# A minibinder on a carboxymuconolactone decarboxylase-like protein

The starting design is a 66-residue minibinder with three helices, lying against a largely helical bacterial target, a carboxymuconolactone decarboxylase-like domain-containing protein.

Target: MAEVEETILQSIPYSGFPAAVEALGWLREQHPDGASRLAAQEHEDSFFAQVYGEGEAKVRASLQDRHPDLERWIIDFAYGTVMESSWFSSATIEALAVASLIGQGRLRPLHSHLRGALRTGHTQATLSSLLEALQDVADAEVLRAATKMLEREGGGD

Starting design: MTLRFTPADQEALKALVVLGQIAAKGFNDEPSQAYLKSLLEEAVEAFENDDDETSYFLEARRRARR

Backbone model:
């Protein structure tokens, strides 16, 4: 129960509040007691730093150039509140981000978060197994694109 | 210990794919909503019976205990 509730909560930065409101509403109807969130894990770096690594400063500047409030809300709300209050690891949260973006078909953000998944500790093998597991539900063209992105990152120096 | 996406983890990840598809298309597609609900329920049941030490999701639970 707590795993599924957390999974839906972690979808919010990518798929939005309306989808999460409806999914959690239905889940509560089926399981009226729900579950309490577990304590967040301690970590040395912010999740934003873990995801973007040495690219962090460039990504922050790019977001701020789009709009200062966009950068502030992504840092403070998406990462600082939603993700960092989670008892999931940054590696798990990045896998959830990848799944969300595959569902939406957002290829440029998907590529960025496949890199982030590698930075947070996934291997080529674990991410390939993730893409294989998603074949039953995901658009085949999106999965084909994701597979090529992952191969490119494995061949990248 | 090498972590992996267990069958329970996979059910939750599949649900997130479908949720993202619904969000991109809107929520007026009844078959997509029914499918999401089935995946969420399957994930709940899978995690109730899963104690796999190698699970990405359940590893976080073990670390979160105090």
């Amino acid at each position: 129960m707590a795993e599924v509730e957390e999974t839906i909560l972690q979808s919010i930065p990518y798929s939005g509040f309306p989808a999460a409101v409806e999914a959690l509403g239905w889940l509560r109807e089926q399981h009226p007691d729900g579950a309490s969130r577990l304590a967040a894990q301690e970590h040395e770096d912010s999740f934003f730093a873990q995801v973007y690594g040495e690219g962090e400063a460039k990504v922050r500047a790019s977001l701020q150039d789009r709009h200062p409030d966009l950068e502030r809300w992504i840092i403070d709300f998406a990462y600082g509140t939603v993700m960092e209050s989670s008892w999931f690891s940054s590696a798990t949260i990045e896998a959830l981000a990848v799944a969300s973006l595959i569902g939406q078909g957002r290829l440029r953000p998907l590529h960025s978060h496949l890199r982030g998944a590698l930075r947070t500790g996934h291997t080529q093998a674990t991410l390939s197994s993730l893409l294989e597991a998603l074949q039953d539900v995901a658009d085949a063209e999106v999965l084909r694109a994701a597979t090529k992105m992952l191969e490119r990152e494995g061949g990248g120096d | 210990m090498t972590l992996r996406f267990t069958p329970a983890d996979q059910e939750a990840l599949k649900a997130l794919v479908v949720l993202g598809q619904i969000a991109a298309k809107g929520f007026n597609d009844e078959p997509s909503q029914a499918y999401l609900k089935s995946l969420l329920e399957e994930a709940v049941e899978a995690f109730e019976n899963d104690d796999d030490e190698t699970s990405y999701f359940l590893e976080a639970r073990r670390r979160a205990r105090r």

The binder's N-terminal loop and helix 1 cover a hydrophobic stretch of the target that includes A95, L96, L130 and V137. Helix 2 runs past the target's V4, I8 and W26, and helix 3 reaches its E3, W87 and H122.

All structures and changes in binding here are computed, and none is measured. Each variant is built from, and compared with, the best design so far, called the incumbent. Swaps are always in the binder.

## The N-terminal loop and helices 2 and 3

Q: Binder A43 in helix 2 grazes target V4, while Y56 in helix 3 packs against and hydrogen-bonds to target H122. Should A to F at position 43 with Y to F at position 56 be avoided?

A: Yes, predicted binding drops. F43 reaches target V4 and T7, but F56 leaves H122 for T92, and binder K14 loses its salt bridge to target D136. Removing the tyrosine hydroxyl may contribute, though neither swap is tested alone.

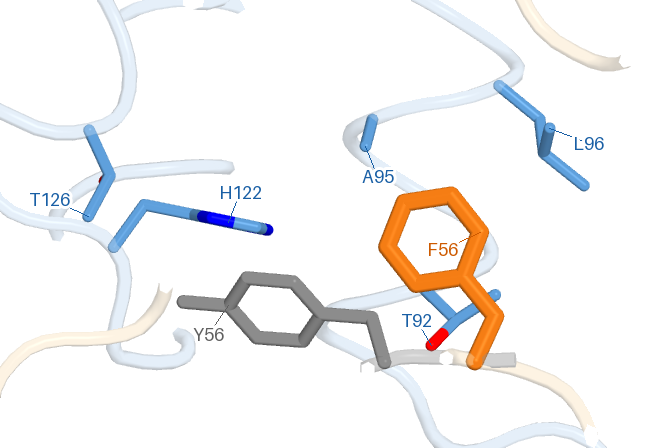
Y to F at position 56 near target T92 and H122, with the old side chain gray, the new one orange and target residues blue. Here and below, any dashes link polar atoms that lie close in one sampled model; the discussion ignores those that don't recur across predictions.

Q: Binder F5, in the loop, lies against target A95, H122, T126 and L130; L40 in helix 2 meets target I8 and W26. What happens to binding with F to N at position 5 and L to R at position 40?

A: It likely falls sharply. The binder can no longer be placed reliably. Both swaps put polar groups into hydrophobic contacts, so either could be responsible.

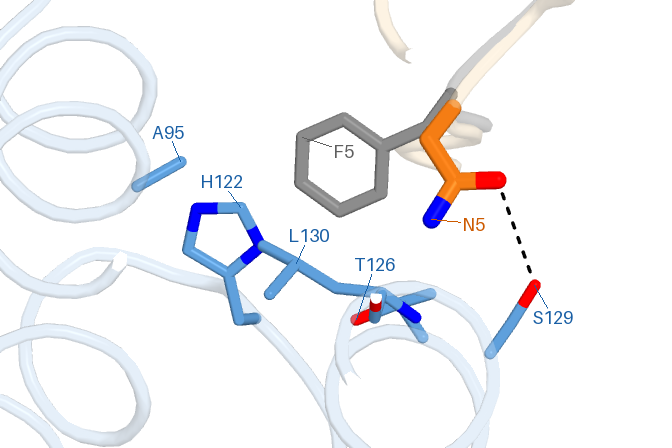
F to N at position 5, with target A95, H122, T126 and L130.

## Helix 1 and its surroundings

Q: In helix 1, binder L16 touches target T7, S11 and L96, and V18 touches target V137. Does affinity rise or fall with L to F at position 16 and V to L at position 18?

A: Predicted affinity falls. F16 adds target Q10 and S100, but L18 only brushes V137, and binder V17 and L19 lose target I102 and A19. The extra bulk may unseat the helix.

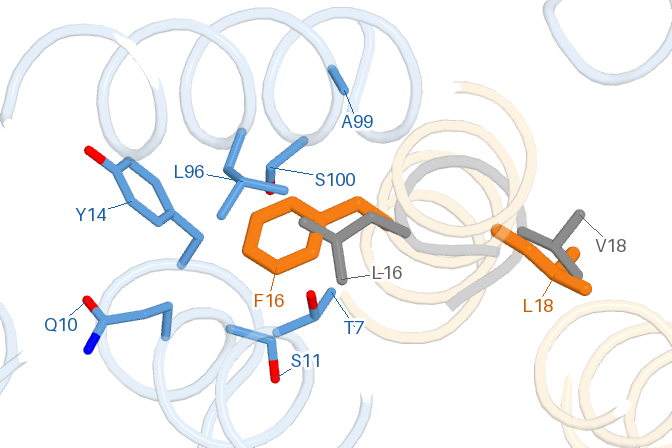
L to F at position 16 and V to L at position 18, with target T7, S11 and L96.

Q: Binder I22 in helix 1 makes no lasting target contact. Is I to L at position 22 favourable or unfavourable?

A: Favourable, by prediction, and this variant becomes the incumbent. L22 also stays off the target, but neighbouring Q21 gains a backbone-to-backbone hydrogen bond with target G103. Leucine suits helices better than β-branched isoleucine, so it may help indirectly by settling this turn.

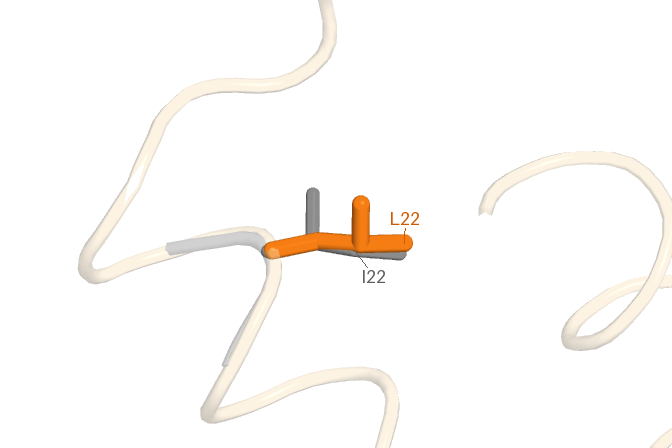
I to L at position 22, with no target residue near enough to draw.

Q: Binder L13 in helix 1 nestles against target A95, L96 and L130; L36 in helix 2 has no steady target partner. Are L to R at position 13 and L to V at position 36 predicted to strengthen or weaken binding?

A: They are predicted to weaken it greatly, leaving no dependable pose. A charge among those hydrophobic residues is a plausible cause, though V36 could also disturb the fold.

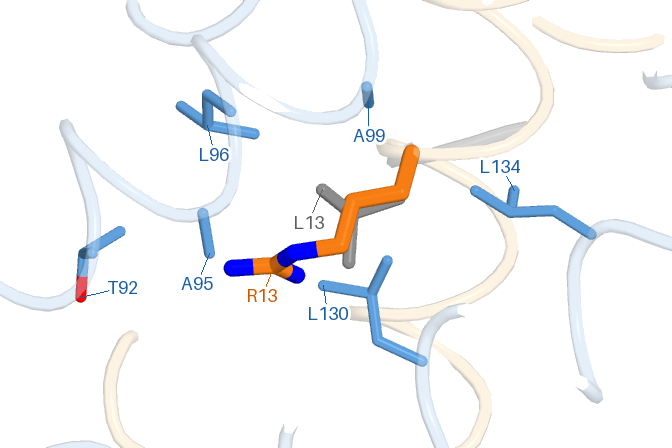
L to R at position 13, with target A95, L96, A99 and L130.

Q: Binder Q10 in helix 1 rests on target A133. Should Q to F at position 10 be avoided?

A: Not necessarily; it is predicted to be neutral, so the incumbent stays. The ring also covers target S129 and L130, a reminder that more contact need not bring a benefit.

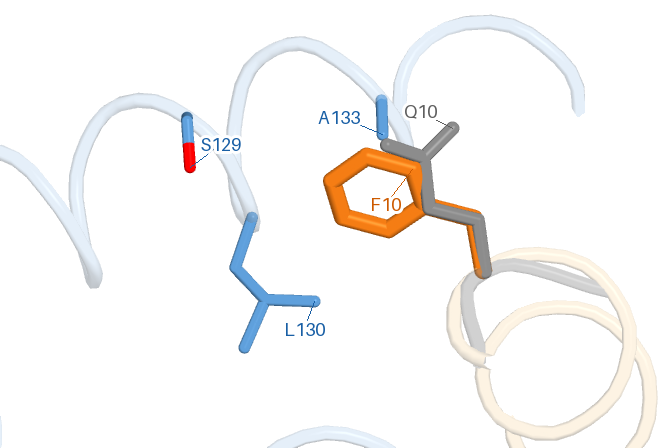
Q to F at position 10, with target S129, L130 and A133.

## Along helices 2 and 3

Q: Binder F47 in helix 2 leans on target E3 and V4, and A60 in helix 3 on target W87. What happens to binding with F to P at position 47 and A to G at position 60?

A: It likely goes down steeply. P47 loses hold of the target, and G60 only skims target Q41 and W87. Both swaps remove packing surface and tend to destabilise helices, which probably outweighs a new hydrogen bond from binder E59 to target S89.

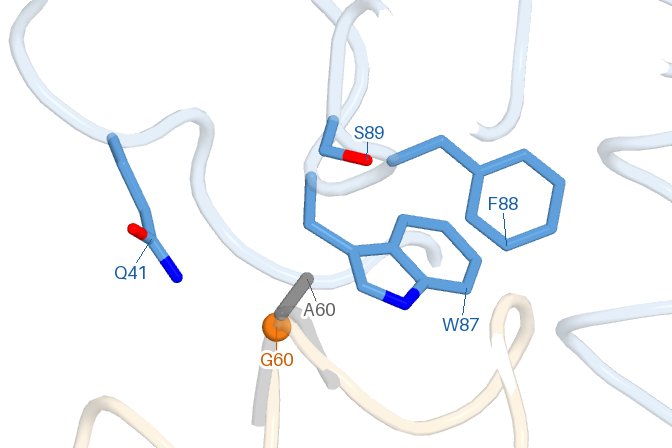
A to G at position 60, with target Q41, W87 and F88.

Q: In helix 3, binder L58 touches target E3, while E59 has no regular partner. Is affinity gained or lost with L to Y at position 58 and E to S at position 59?

A: Neither; predicted affinity is about unchanged, and the swaps are not kept. Neither new residue holds a target contact, suggesting that L58's contact matters little.

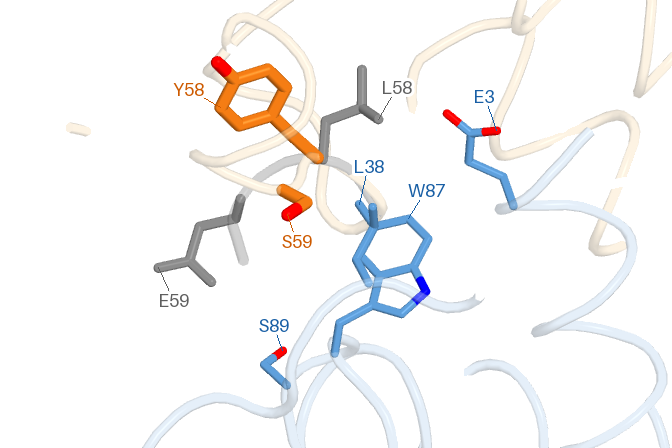
L to Y at position 58 and E to S at position 59, with target E3, W87 and S89.

## Helix 1, the following loop and nearby helices

Q: Binder L16 sits against target T7, S11 and L96. Is L to W at position 16 favourable or unfavourable?

A: Strongly unfavourable in the prediction. W16 trades target T7 for Q10, binder V17 loses target I102, and Q21 loses its backbone bond to target G103. Together with the phenylalanine variant, this suggests too little room for an aromatic ring.

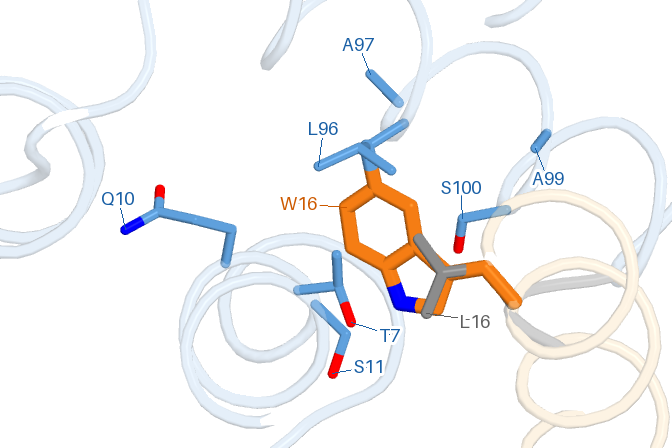
L to W at position 16, with target T7, Q10, S11 and L96.

Q: Binder L13 meets target A95, L96 and L130. Is L to E at position 13 predicted to strengthen or weaken binding?

A: It is predicted to weaken it severely, and no convincing pose emerges. This swap stands alone, and the likely cost is stripping water from a carboxylate on a nonpolar surface.

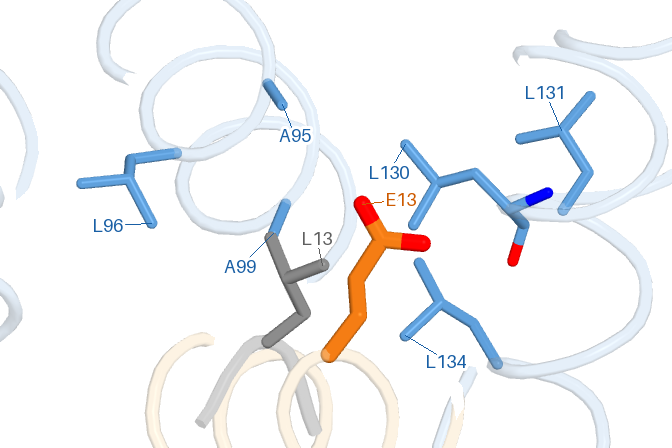
L to E at position 13, laid onto the earlier design's pose, with target A95, L96 and L130.

Q: Binder F27, in a loop, contacts target A19 and E22; R61 in helix 3 forms a salt bridge with target E3 and touches L38 and W87. Should F to N at position 27 with R to Y at position 61 be avoided?

A: Not necessarily; predicted binding holds level, and the incumbent remains. N27 lets go of the target, while Y61 keeps L38 and W87 without the salt bridge. Those lost interactions seem dispensable, unless the swaps offset each other.

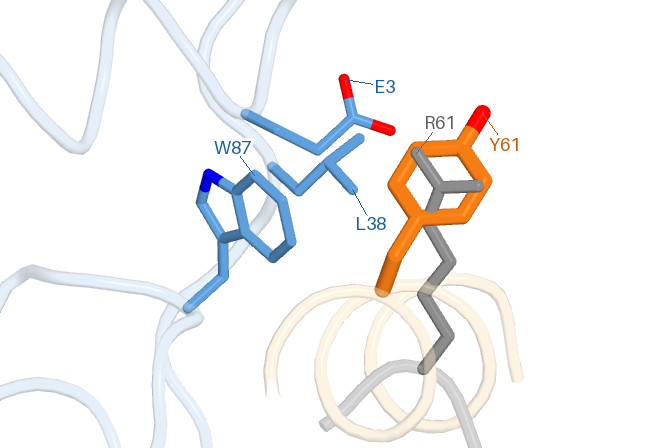
R to Y at position 61, with target E3, L38 and W87.

Q: Binder L13 packs against target A95, L96 and L130, and A43 grazes target V4. What happens to binding with L to K at position 13 and A to S at position 43?

A: It likely goes down. K13 keeps leucine's partners and adds target A99, while S43 still grazes V4. Lysine's hydrocarbon stem may partly imitate leucine, which could explain a milder loss than with arginine or glutamate.

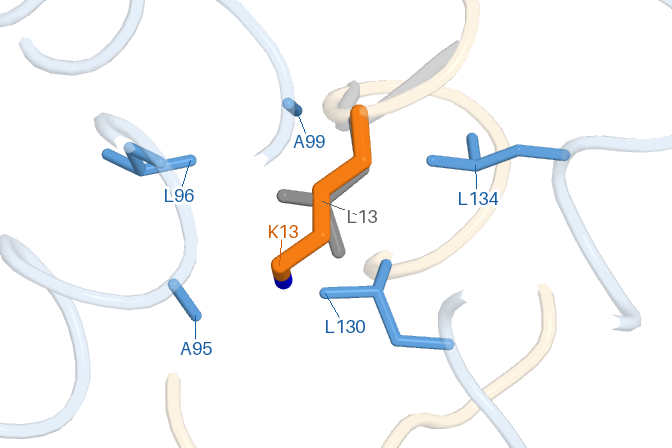
L to K at position 13, with target A95, L96, A99 and L130.

Q: Binder A23 in helix 1 touches target S15. Does A to H at position 23 gain or lose affinity?

A: It loses predicted affinity. H23 hydrogen-bonds to the backbone of target S15 and reaches Q104, but binder A24 loses its own contact with Q104. The ring may crowd a spot better suited to alanine.

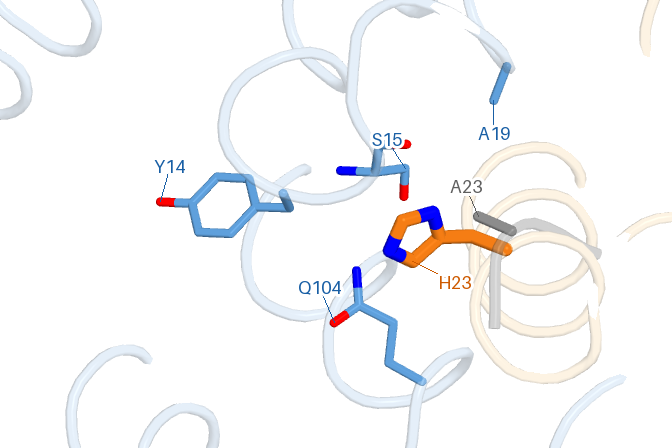
A to H at position 23, with target S15, A19 and Q104.

## Around target W26, E3 and V137

Q: Binder E41 in helix 2 hydrogen-bonds to target H31. Is E to Q at position 41 favourable or unfavourable?

A: Neither; it looks neutral in the prediction and is not adopted. Q41 keeps the hydrogen bond, so the negative charge appears unnecessary.

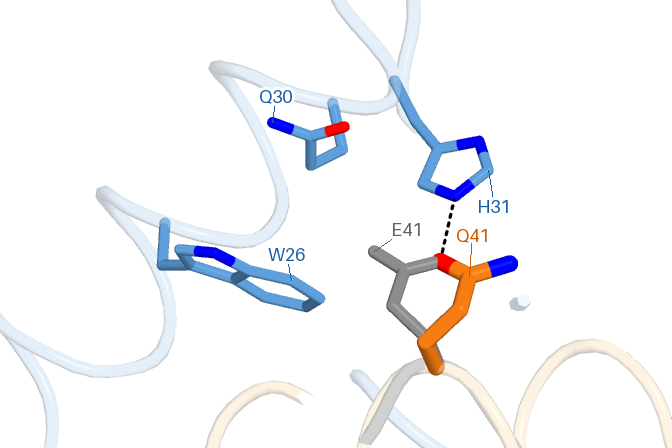
E to Q at position 41, with target W26, Q30 and H31.

Q: Binder K37 in helix 2 lies on target W26, and F57 in helix 3 on target F88, T92 and L96. Are K to R at position 37 and F to I at position 57 predicted to strengthen or weaken binding?

A: They are predicted to strengthen it greatly, and both enter the incumbent. R37 stays on W26, while I57 keeps F88 and T92 and exchanges L96 for target E3. Arginine's flat, charged tip may suit the tryptophan ring, and the smaller isoleucine may let helix 3 sit better, but their effects cannot be separated.

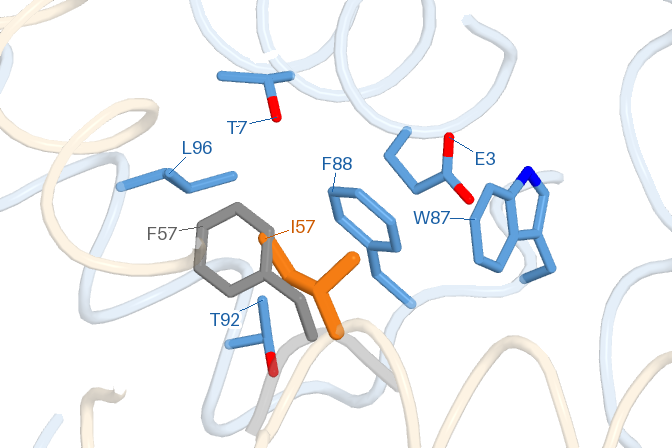
F to I at position 57, with target E3, F88, T92 and L96.

Q: Binder L3, in the loop, brushes target T126, and L40 meets target I8 and W26. Should L to G at position 3 with L to M at position 40 be avoided?

A: Yes, predicted binding drops. G3 has no steady contact, while M40 adds target V4 and A23, and binder A60 loses target F88. Both replacements are more flexible, which may cost more than the added packing returns.

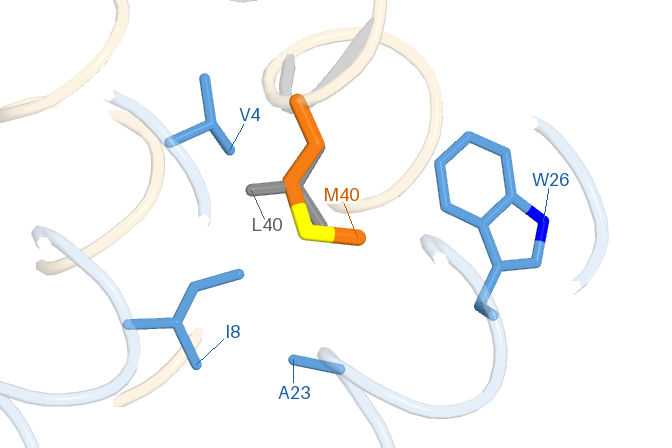
L to M at position 40, with target V4, I8, A23 and W26.

Q: Binder K14 in helix 1 rests on target V137. What happens to binding with K to Q at position 14?

A: It likely stays put, as does the incumbent. Q14 keeps V137 and hydrogen-bonds to the backbone of target A133, perhaps only replacing a bond to water.

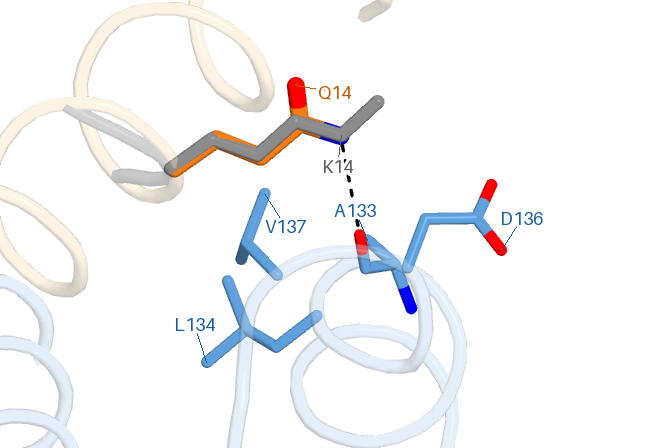
K to Q at position 14, with target A133, D136 and V137.

Q: Binder L3 brushes target T126, and E41 hydrogen-bonds to target H31. Is affinity gained or lost with L to Q at position 3 and E to P at position 41?

A: Predicted affinity is lost, despite a new salt bridge from binder R37 to target E29. Q3 still brushes T126, while P41 touches target Q30 and gives up the H31 bond. Proline may strain helix 2, though both variants that replace L3 fare worse.

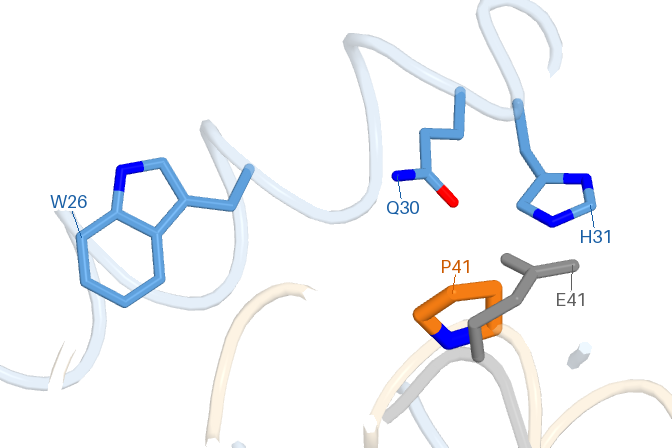
E to P at position 41, with target W26, Q30 and H31.

Q: Binder L13 contacts target A95, L96, A99 and L130; R61 pairs with target E3 and touches L38 and W87. Are L to S at position 13 and R to K at position 61 favourable or unfavourable?

A: Very unfavourable, by prediction. The pose shifts, S13 comes away from the target, K61 merely grazes target D136, and binder Y56 loses its bond to target H122. Since every variant replacing L13 suffers, losing that hydrophobic anchor is the likelier cause.

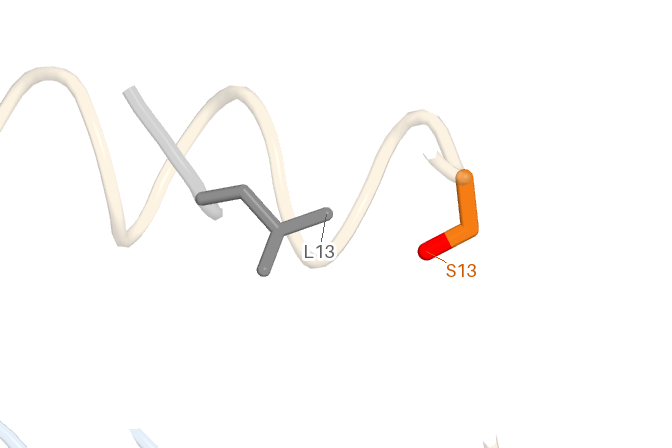
L to S at position 13, with the old binder laid onto the new pose and no target residue near enough to draw.

## The whole interface

The best design carries I to L at position 22, K to R at position 37 and F to I at position 57. Its interface is modelled with confidence, and its predicted binding is far better than the start's.

Final design: MTLRFTPADQEALKALVVLGQLAAKGFNDEPSQAYLRSLLEEAVEAFENDDDETSYILEARRRARR

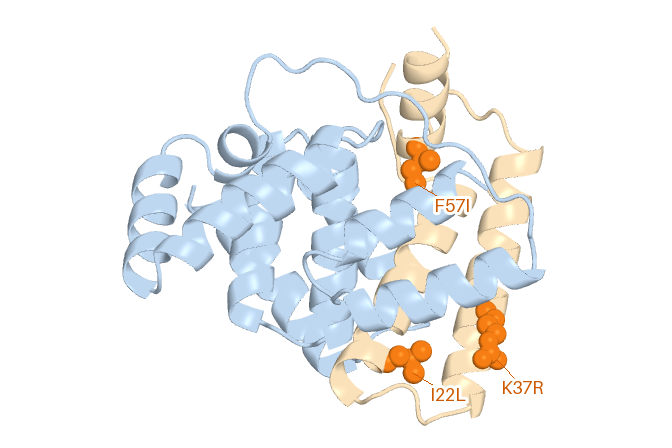
The final complex, with the target pale blue, the binder pale orange and side chains that differ from the start as orange spheres.

The predictions favour a hydrophobic helix 1 with closely fitted side chains: leucine at position 13 against target A95, L96 and L130, leucine at 16, alanine at 23, and leucine at 22 just off the interface. They favour arginine at 37 on target W26 together with isoleucine at 57 against target F88 and T92. Binder F5, L40, F47, Y56 and A60 look worth keeping, although each is changed only in paired swaps. Positions 10, 14, 27, 58, 59 and 61 tolerate some change, and 41 accepts glutamate or glutamine opposite target H31.

The predictions disfavour charged or small polar residues at 13, aromatic rings at 16, histidine at 23 and, less certainly, proline or glycine within the helices.